# Designing a minibinder for an archaeal JAB domain-containing protein

The target is a JAB domain-containing protein from Archaea.

Target sequence: MRAIENSEIDSNQVCQNITRGEYQEDEVINSLRILGIQGRWDEVWNVSHALGVEISWIQDAEGTVFVDLGSSGEVRLSAPIGAVLPFRLWIHTHPWTAYWSFTDRTALRNFAGLLEVAIVLGNDHWKRSRCRLKMGEKLPDGIEDPLNMWTEEEIQNYPVISEVTV

Starting binder sequence: EPYSDEQVNGLRIFVLRFRYARRIGSDDLPPDSQTLAAIEFIDQFGADIVIRFLIREYGLPEEEAREIVEDLLRLRR

Co-folded model of the target and the binder:
């Protein structure tokens, strides 16, 4: 029961248990961690949808993953104290459409130079942004808003391949 | 109004930046907007309260918590 990276998660069963009200939050969080590590991002979205809340999944420089449950309409990115900078990948879910909300843009500003890649998951598509500011660098002259360090990229359809994380 | 999530997150980010700088042997990293948010947390609560907050809520060793707050106070100019 402590195997993480080799665990076989049945996300359909997880979603069914959530729908029935027969689940423990910690077990769902652990399932989300494993699904994200395994690159099963459409299944991360399915679990988030079954829970009825947005979720945040973030991986640090050493591969440690932290998962937070949000609300039905947002999840904020909070820096986990035990993490090791830089953060490699942040994945969070929306109820339907992959776009950068105001809350998401605030997170991108706050984490510029600290987070390398951000992904927002929608129901059948996702969107990525990559930060051009590396850890330890100052904002370039002429750039006043750290949001401008983040790429604007086109929507992608599932399935998602894990090599997009870096 | 009460302290914001931005101030708390700014303090968390500064802790992580402090540890990163020590790991790579650097004295300091360039200040960013999150550094300002961390300083505002100190301005609102005072240094002693923030030290205790770091120890109690984040589990930091006392020496590290004091060094972090001292660094933030140096940057507050």
């Amino acid at each position: 029961m402590r195997a993480i990276e080799n665990s076989e998660i049945d996300s359909n069963q997880v979603c069914q248990n959530i729908t029935r009200g027969e689940y423990q939050e910690d077990e769902v969080i652990n399932s989300l961690r494993i699904l994200g590590i395994q690159g099963r991002w459409d299944e991360v979205w399915n679990v988030s949808h079954a829970l009825g809340v947005e979720i945040s999944w973030i991986q640090d420089a050493e591969g440690t993953v932290f998962v937070d449950l949000g609300s039905s309409g947002e999840v904020r990115l909070s820096a986990p104290i035990g993490a090791v900078l830089p953060f490699r990948l942040w994945i969070h879910t929306h109820p339907w459409t992959a776009y950068w909300s105001f809350t998401d843009r605030t997170a991108l500003r706050n984490f510029a130079g600290l987070l390398e890649v951000a992904i927002v998951l929608g129901n059948d598509h996702w969107k990525r942004s990559r930060c051009r500011l590396k850890m330890g660098e100052k904002l370039p002259d002429g750039i006043e808003d750290p949001l401008n360090m983040w790429t604007e990229e086109e929507i992608q359809n599932y399935p998602v391949i894990s090599e997009v994380t870096v | 109004e009460p302290y914001s999530d931005e101030q708390v997150n700014g303090l968390r980010i500064f802790v992580l930046r402090f540890r990163y700088a020590r790991r790579i042997g650097s004295d300091d990293l360039p200040p960013d907007s999150q550094t300002l948010a961390a300083i505002e947390f100190i301005d609102q609560f005072g240094a002693d309260i923030v030290i205790r907050f770091l120890i109690r809520e984040y589990g930091l060793p006392e020496e590290e918590a004091r060094e972090i707050v001292e660094d933030l106070l140096r940057l507050r100019r």

All structures and binding effects described here are inferred by computation, not observed in experiments.

## R to F at position 23

Swapping R to F at position 23 puts predicted binding far below that of the starting design. The binder's R23, in helix 1, hydrogen-bonds to the backbone of target L85. Phenylalanine has no side-chain donor to replace that bond, which may explain why the variant cannot be placed reliably on the target. The swap is dropped.

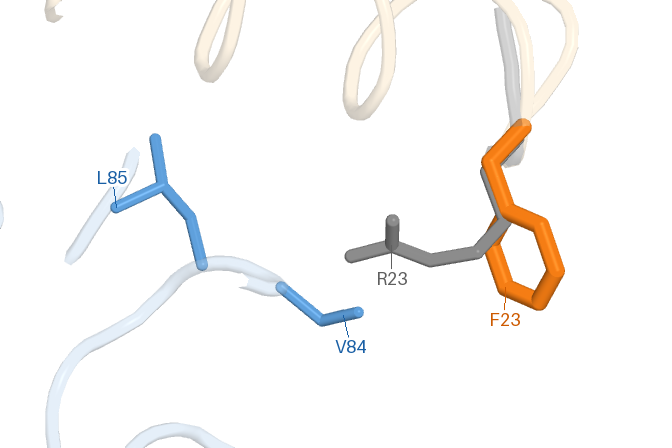
R to F at position 23 near target V84 and L85, with the variant laid onto the earlier design's pose; the old side chain is gray, the new one orange and the target's residues blue. The close-ups each come from a single predicted structure, whose polar contacts are dashed; some don't hold up in repeat predictions, and the text doesn't count them.

## D to T at position 5, R to L at position 17 and Y to K at position 20

With D to T at position 5, R to L at position 17 and Y to K at position 20, the complex is predicted to be much weaker. In the starting helix 1, D5 only grazes target R76, R17 lies against target L114, and Y20 rests on target L85 and M135. No dependable binding arrangement emerges for the variant. A charged lysine seems ill suited to Y20's nonpolar neighbors, but the swaps cannot be judged separately, and none is kept.

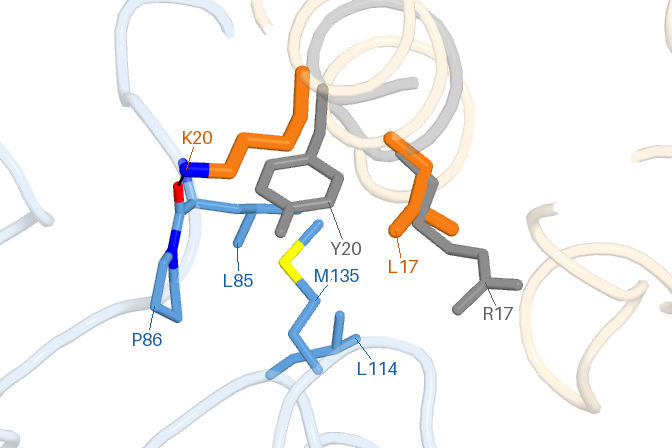
Y to K at position 20 and R to L at position 17, with target L85, P86, L114 and M135.

## R to Y at position 17

After R to Y at position 17, the predicted affinity is lower. Tyrosine keeps arginine's contact with target L114 and also reaches L85 and M135, but the binder shifts. Its Y20 leaves target L85, and its Q34 hydrogen-bonds to the backbone of target N110 instead of the side chain. The rigid ring may gain its contacts at its neighbors' expense, and R17 stays.

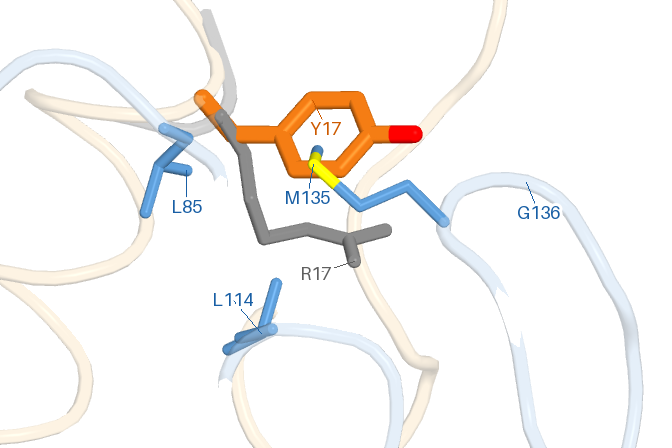
R to Y at position 17, with target L85, L114, M135 and G136.

## R to Q at position 17

If R to Q is made at position 17, the binder is expected to bind less well. Glutamine touches target L114 just as arginine does. Elsewhere, binder R19 gains a hydrogen bond to the backbone of target I81, while binder R12 loses one to target S78. These contacts do not clearly explain the decline. The starting design remains the best design so far.

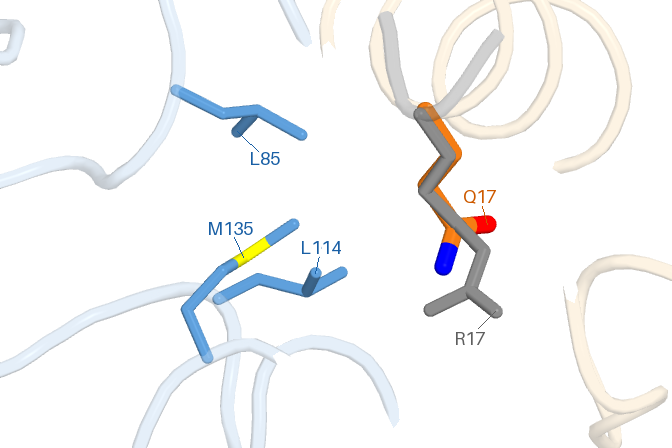
R to Q at position 17, with target L85, L114 and M135.

## L to Y at position 16

Modelling L to Y at position 16 places the variant far below the best design so far. The binder's L16, in helix 1, nestles among target I81, A83, L85 and F87, whereas tyrosine retains only L85 and F87. Binder R12 also loses its bond to target S78. New contacts from binder I13 to target N110, and from binder R17 to the backbone of target N110 and A112, do not compensate. The hydrophobic site probably suits leucine's shape better than a large ring with a polar tip, and L16 is retained.

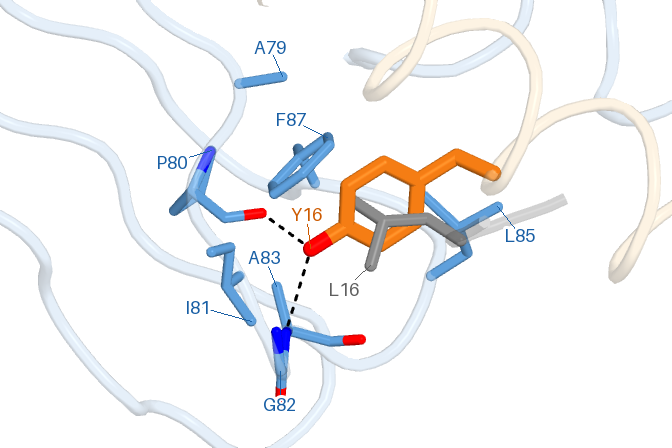
L to Y at position 16, with target I81, A83, L85 and F87.

## R to A at position 23

The variant with R to A at position 23 is predicted to bind far less tightly, and its position on the target is uncertain. Alanine can neither reach nor hydrogen-bond to the backbone of target L85. Since a small side chain fares poorly too, bulk alone is unlikely to explain the phenylalanine result. R23 stays.

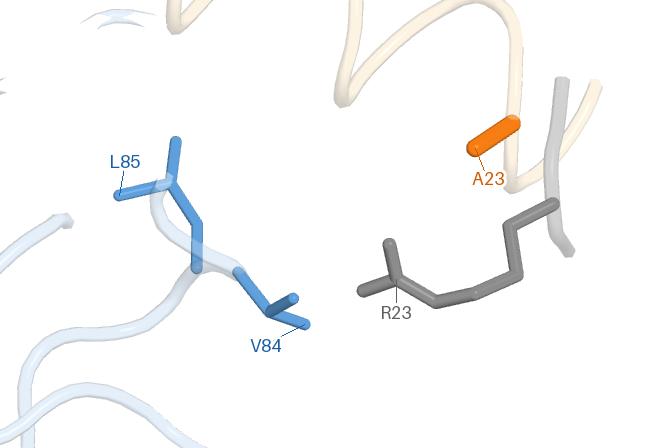
R to A at position 23, with target V84 and L85.

## N to Q at position 9, R to I at position 12 and R to M at position 17

After N to Q at position 9, R to I at position 12 and R to M at position 17, the predicted affinity is higher. Binder Q9 preserves asparagine's hydrogen bond to the backbone of target A79 and adds packing against S78 and A79. Binder I12 gives up arginine's hydrogen bonds to target S78 and the A79 backbone but still sits against A79 and I81. At position 17, methionine meets target L85 where arginine met L114. Binder Q34 loses its bond to the side chain of target N110.

Removing charges from a helix face that meets a largely nonpolar surface plausibly helps, although no single swap can take the credit. All three are carried forward in the new best design so far.

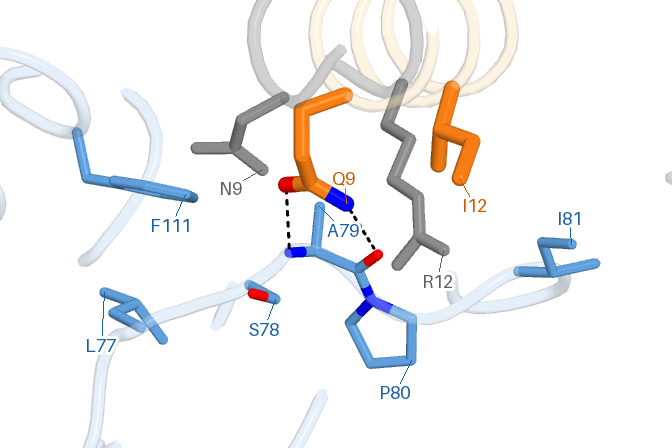
R to I at position 12 and N to Q at position 9, with target S78, A79, P80 and I81.

## I to V at position 12, I to L at position 13 and L to F at position 29

If I to V at position 12, I to L at position 13 and L to F at position 29 are made together, binding is expected to weaken. The smaller V12 still meets target A79 and I81. Binder L13 keeps target A79 and F111 but loses isoleucine's contact with L114. In the binder's loop, L29 only brushes target G136, and F29 finds no lasting partner. Looser hydrophobic packing is a possible cause, and all three swaps are discarded.

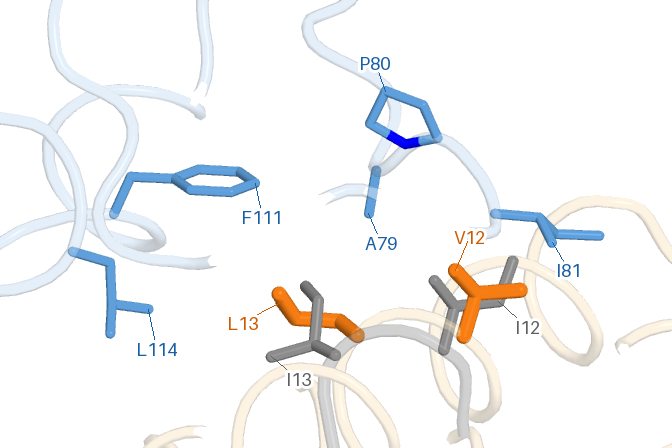
I to L at position 13 and I to V at position 12, with target A79, I81, F111 and L114.

## L to I at position 16, R to K at position 23 and P to A at position 30

Modelling L to I at position 16, R to K at position 23 and P to A at position 30 puts the variant far below the best design so far, with no trustworthy placement. Beforehand, binder L16 contacts target A83, L85 and F87, R23 bonds to the target's L85 backbone, and loop residue P30 leans on target K138. The swaps look mild, but isoleucine branches closer to the backbone, lysine is shorter with fewer donors, and alanine loosens a loop. Any of these could matter, and none is kept.

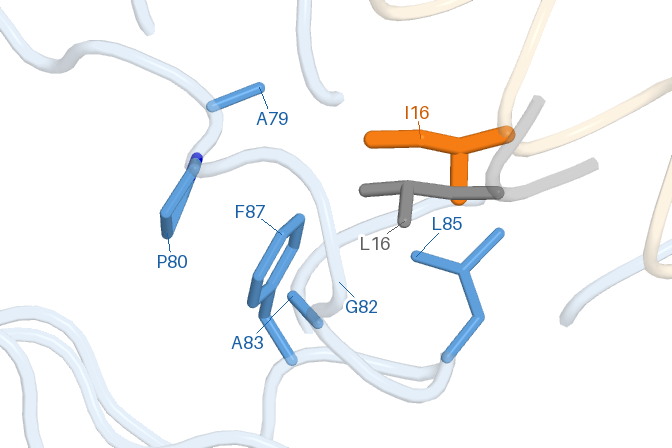
L to I at position 16, with target A83, L85 and F87.

## Q to V at position 9, I to M at position 12 and L to D at position 16

With Q to V at position 9, I to M at position 12 and L to D at position 16, the complex is predicted to be much less stable, and its geometry is unresolved. Valine cannot make Q9's bond to the target's A79 backbone, and methionine reshapes the side chain facing target A79 and I81. Aspartate brings a charge to L16's hydrophobic site, where burying it would be costly. That is a likely contributor, though it is not isolated here. The swaps are dropped.

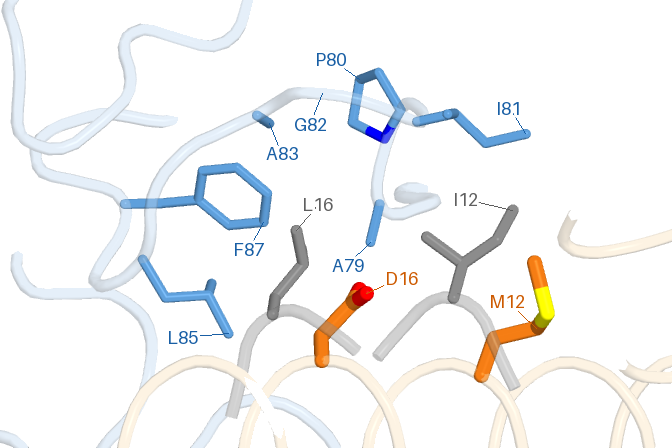
L to D at position 16 and I to M at position 12, with target A79, I81, A83, L85 and F87.

## Y to V at position 20

After Y to V at position 20, the predicted affinity is far lower, and the binder has no convincing placement. Valine is hydrophobic but probably too short to cover target L85 and M135 as tyrosine's ring does. Y20 is retained.

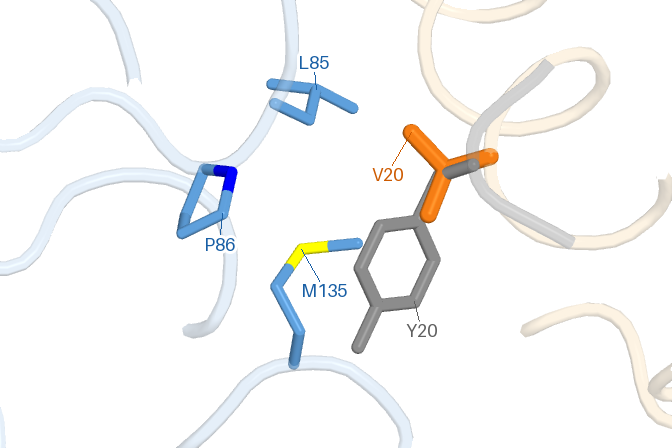
Y to V at position 20 near target L85, P86 and M135, with the variant laid onto the earlier design's pose.

## I to L at position 13, Y to F at position 20 and E to P at position 57

If I to L at position 13, Y to F at position 20 and E to P at position 57 are combined, the binder is expected to bind much worse. Its docking is too uncertain to show new contacts. The original I13 meets target A79, F111 and L114, Y20 covers target L85 and M135, and E57 scarcely reaches target I81. Phenylalanine keeps the ring but lacks the hydroxyl, while proline may distort the binder's helix 3. The result therefore does not show that the hydroxyl is needed. None of the swaps is kept.

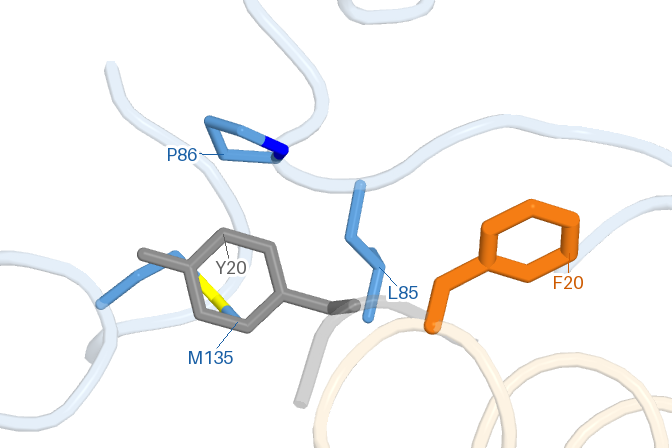
Y to F at position 20 near target L85, P86 and M135, with the variant laid onto the earlier design's pose.

## R to Y at position 23

Modelling R to Y at position 23 places the variant well below the best design so far, a large drop. The binder shifts, the bond to the target's L85 backbone disappears, and Y23 makes no persistent contact. Tyrosine can donate a hydrogen bond, so arginine's reach and flexibility may matter as well. R23 stays.

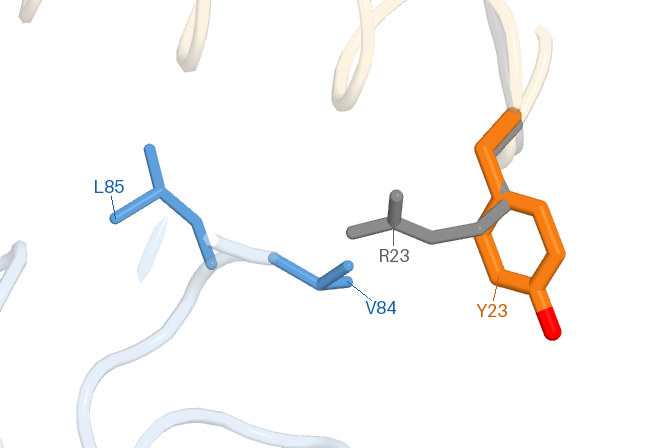
R to Y at position 23, with target V84 and L85.

## Q to F at position 34

The variant with Q to F at position 34 is predicted to bind more tightly than the best design so far. Binder Q34, in helix 2, touches target N110 and hydrogen-bonds to its backbone. Phenylalanine gives up that bond but spreads across target N110, F111 and L114, and binder P31 now meets target L114 too. Covering this hydrophobic patch appears to be worth more than the lost bond. F34 is carried forward in the new best design so far.

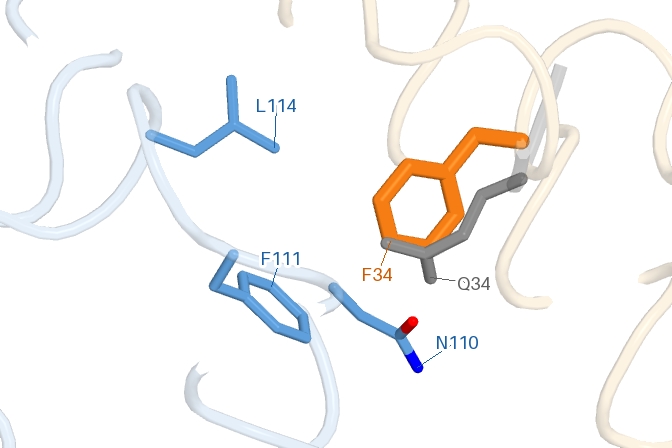
Q to F at position 34, with target N110, F111 and L114.

## D to E at position 5

After D to E at position 5, the predicted affinity is about the same. In the best design so far, binder D5 forms a salt bridge with target R76, and glutamate forms one too. The pairing seems to tolerate either side-chain length, and D5 stays.

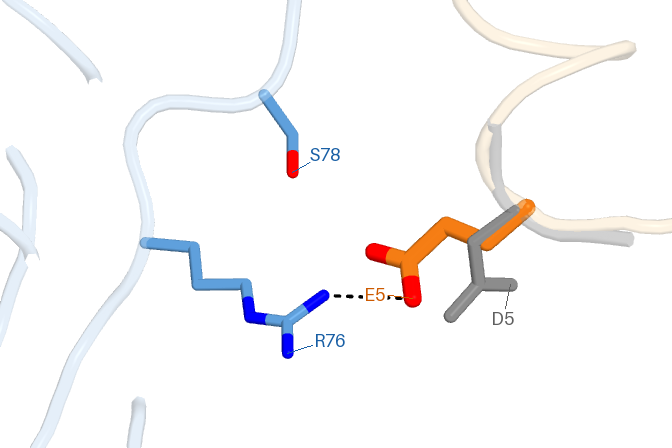
D to E at position 5, with target R76 and S78.

## R to F at position 23, alongside F34

If R to F at position 23 is made in the design carrying F34, binding is again expected to be far weaker, with no reliable placement. The gains elsewhere apparently cannot make up for losing arginine and its bond to the target's L85 backbone. The swap is dropped.

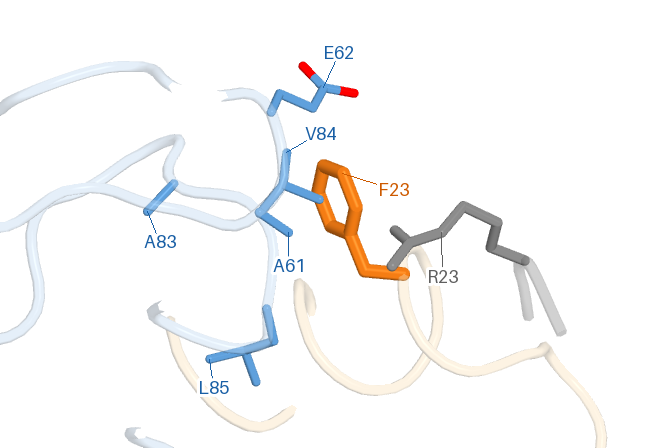
R to F at position 23 near target A83, V84 and L85, with the variant laid onto the earlier design's pose.

## What the predictions favor

The best design overall carries N to Q at position 9, R to I at position 12, R to M at position 17 and Q to F at position 34. It is predicted to bind better than the starting design, and its interface is modelled with confidence.

Final binder sequence: EPYSDEQVQGLIIFVLMFRYARRIGSDDLPPDSFTLAAIEFIDQFGADIVIRFLIREYGLPEEEAREIVEDLLRLRR

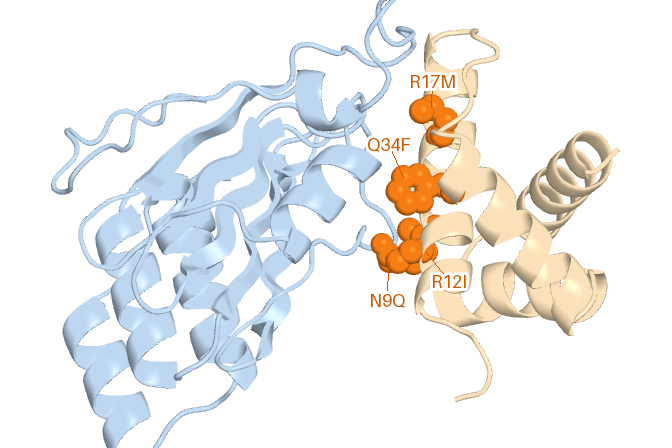
The whole final complex, with the target pale blue, the binder pale orange and the side chains that differ from the start as orange spheres.

The predictions favor a hydrophobic face on the binder's helix 1. I12 meets target A79 and I81, I13 meets A79, F111 and L114, L16 meets A83 and L85, and M17 and Y20 share L85 and M135. An aromatic ring at binder position 34 extends this surface over target F111 and L114, with P31 beside it, while binder Y58 contacts target I81 and G82.

Polar contacts flank this face. Position 23 favors arginine, which bonds to the target's L85 backbone. Q9 bonds to the target's A79 backbone, and either acidic residue at position 5 pairs with target R76.

The predictions argue against replacing R23 with alanine or an aromatic residue, shrinking Y20 to valine, putting tyrosine at position 16, or using tyrosine or glutamine at position 17. Charges at positions 16 and 20 and proline in helix 3 also look risky, though they appear only alongside other swaps.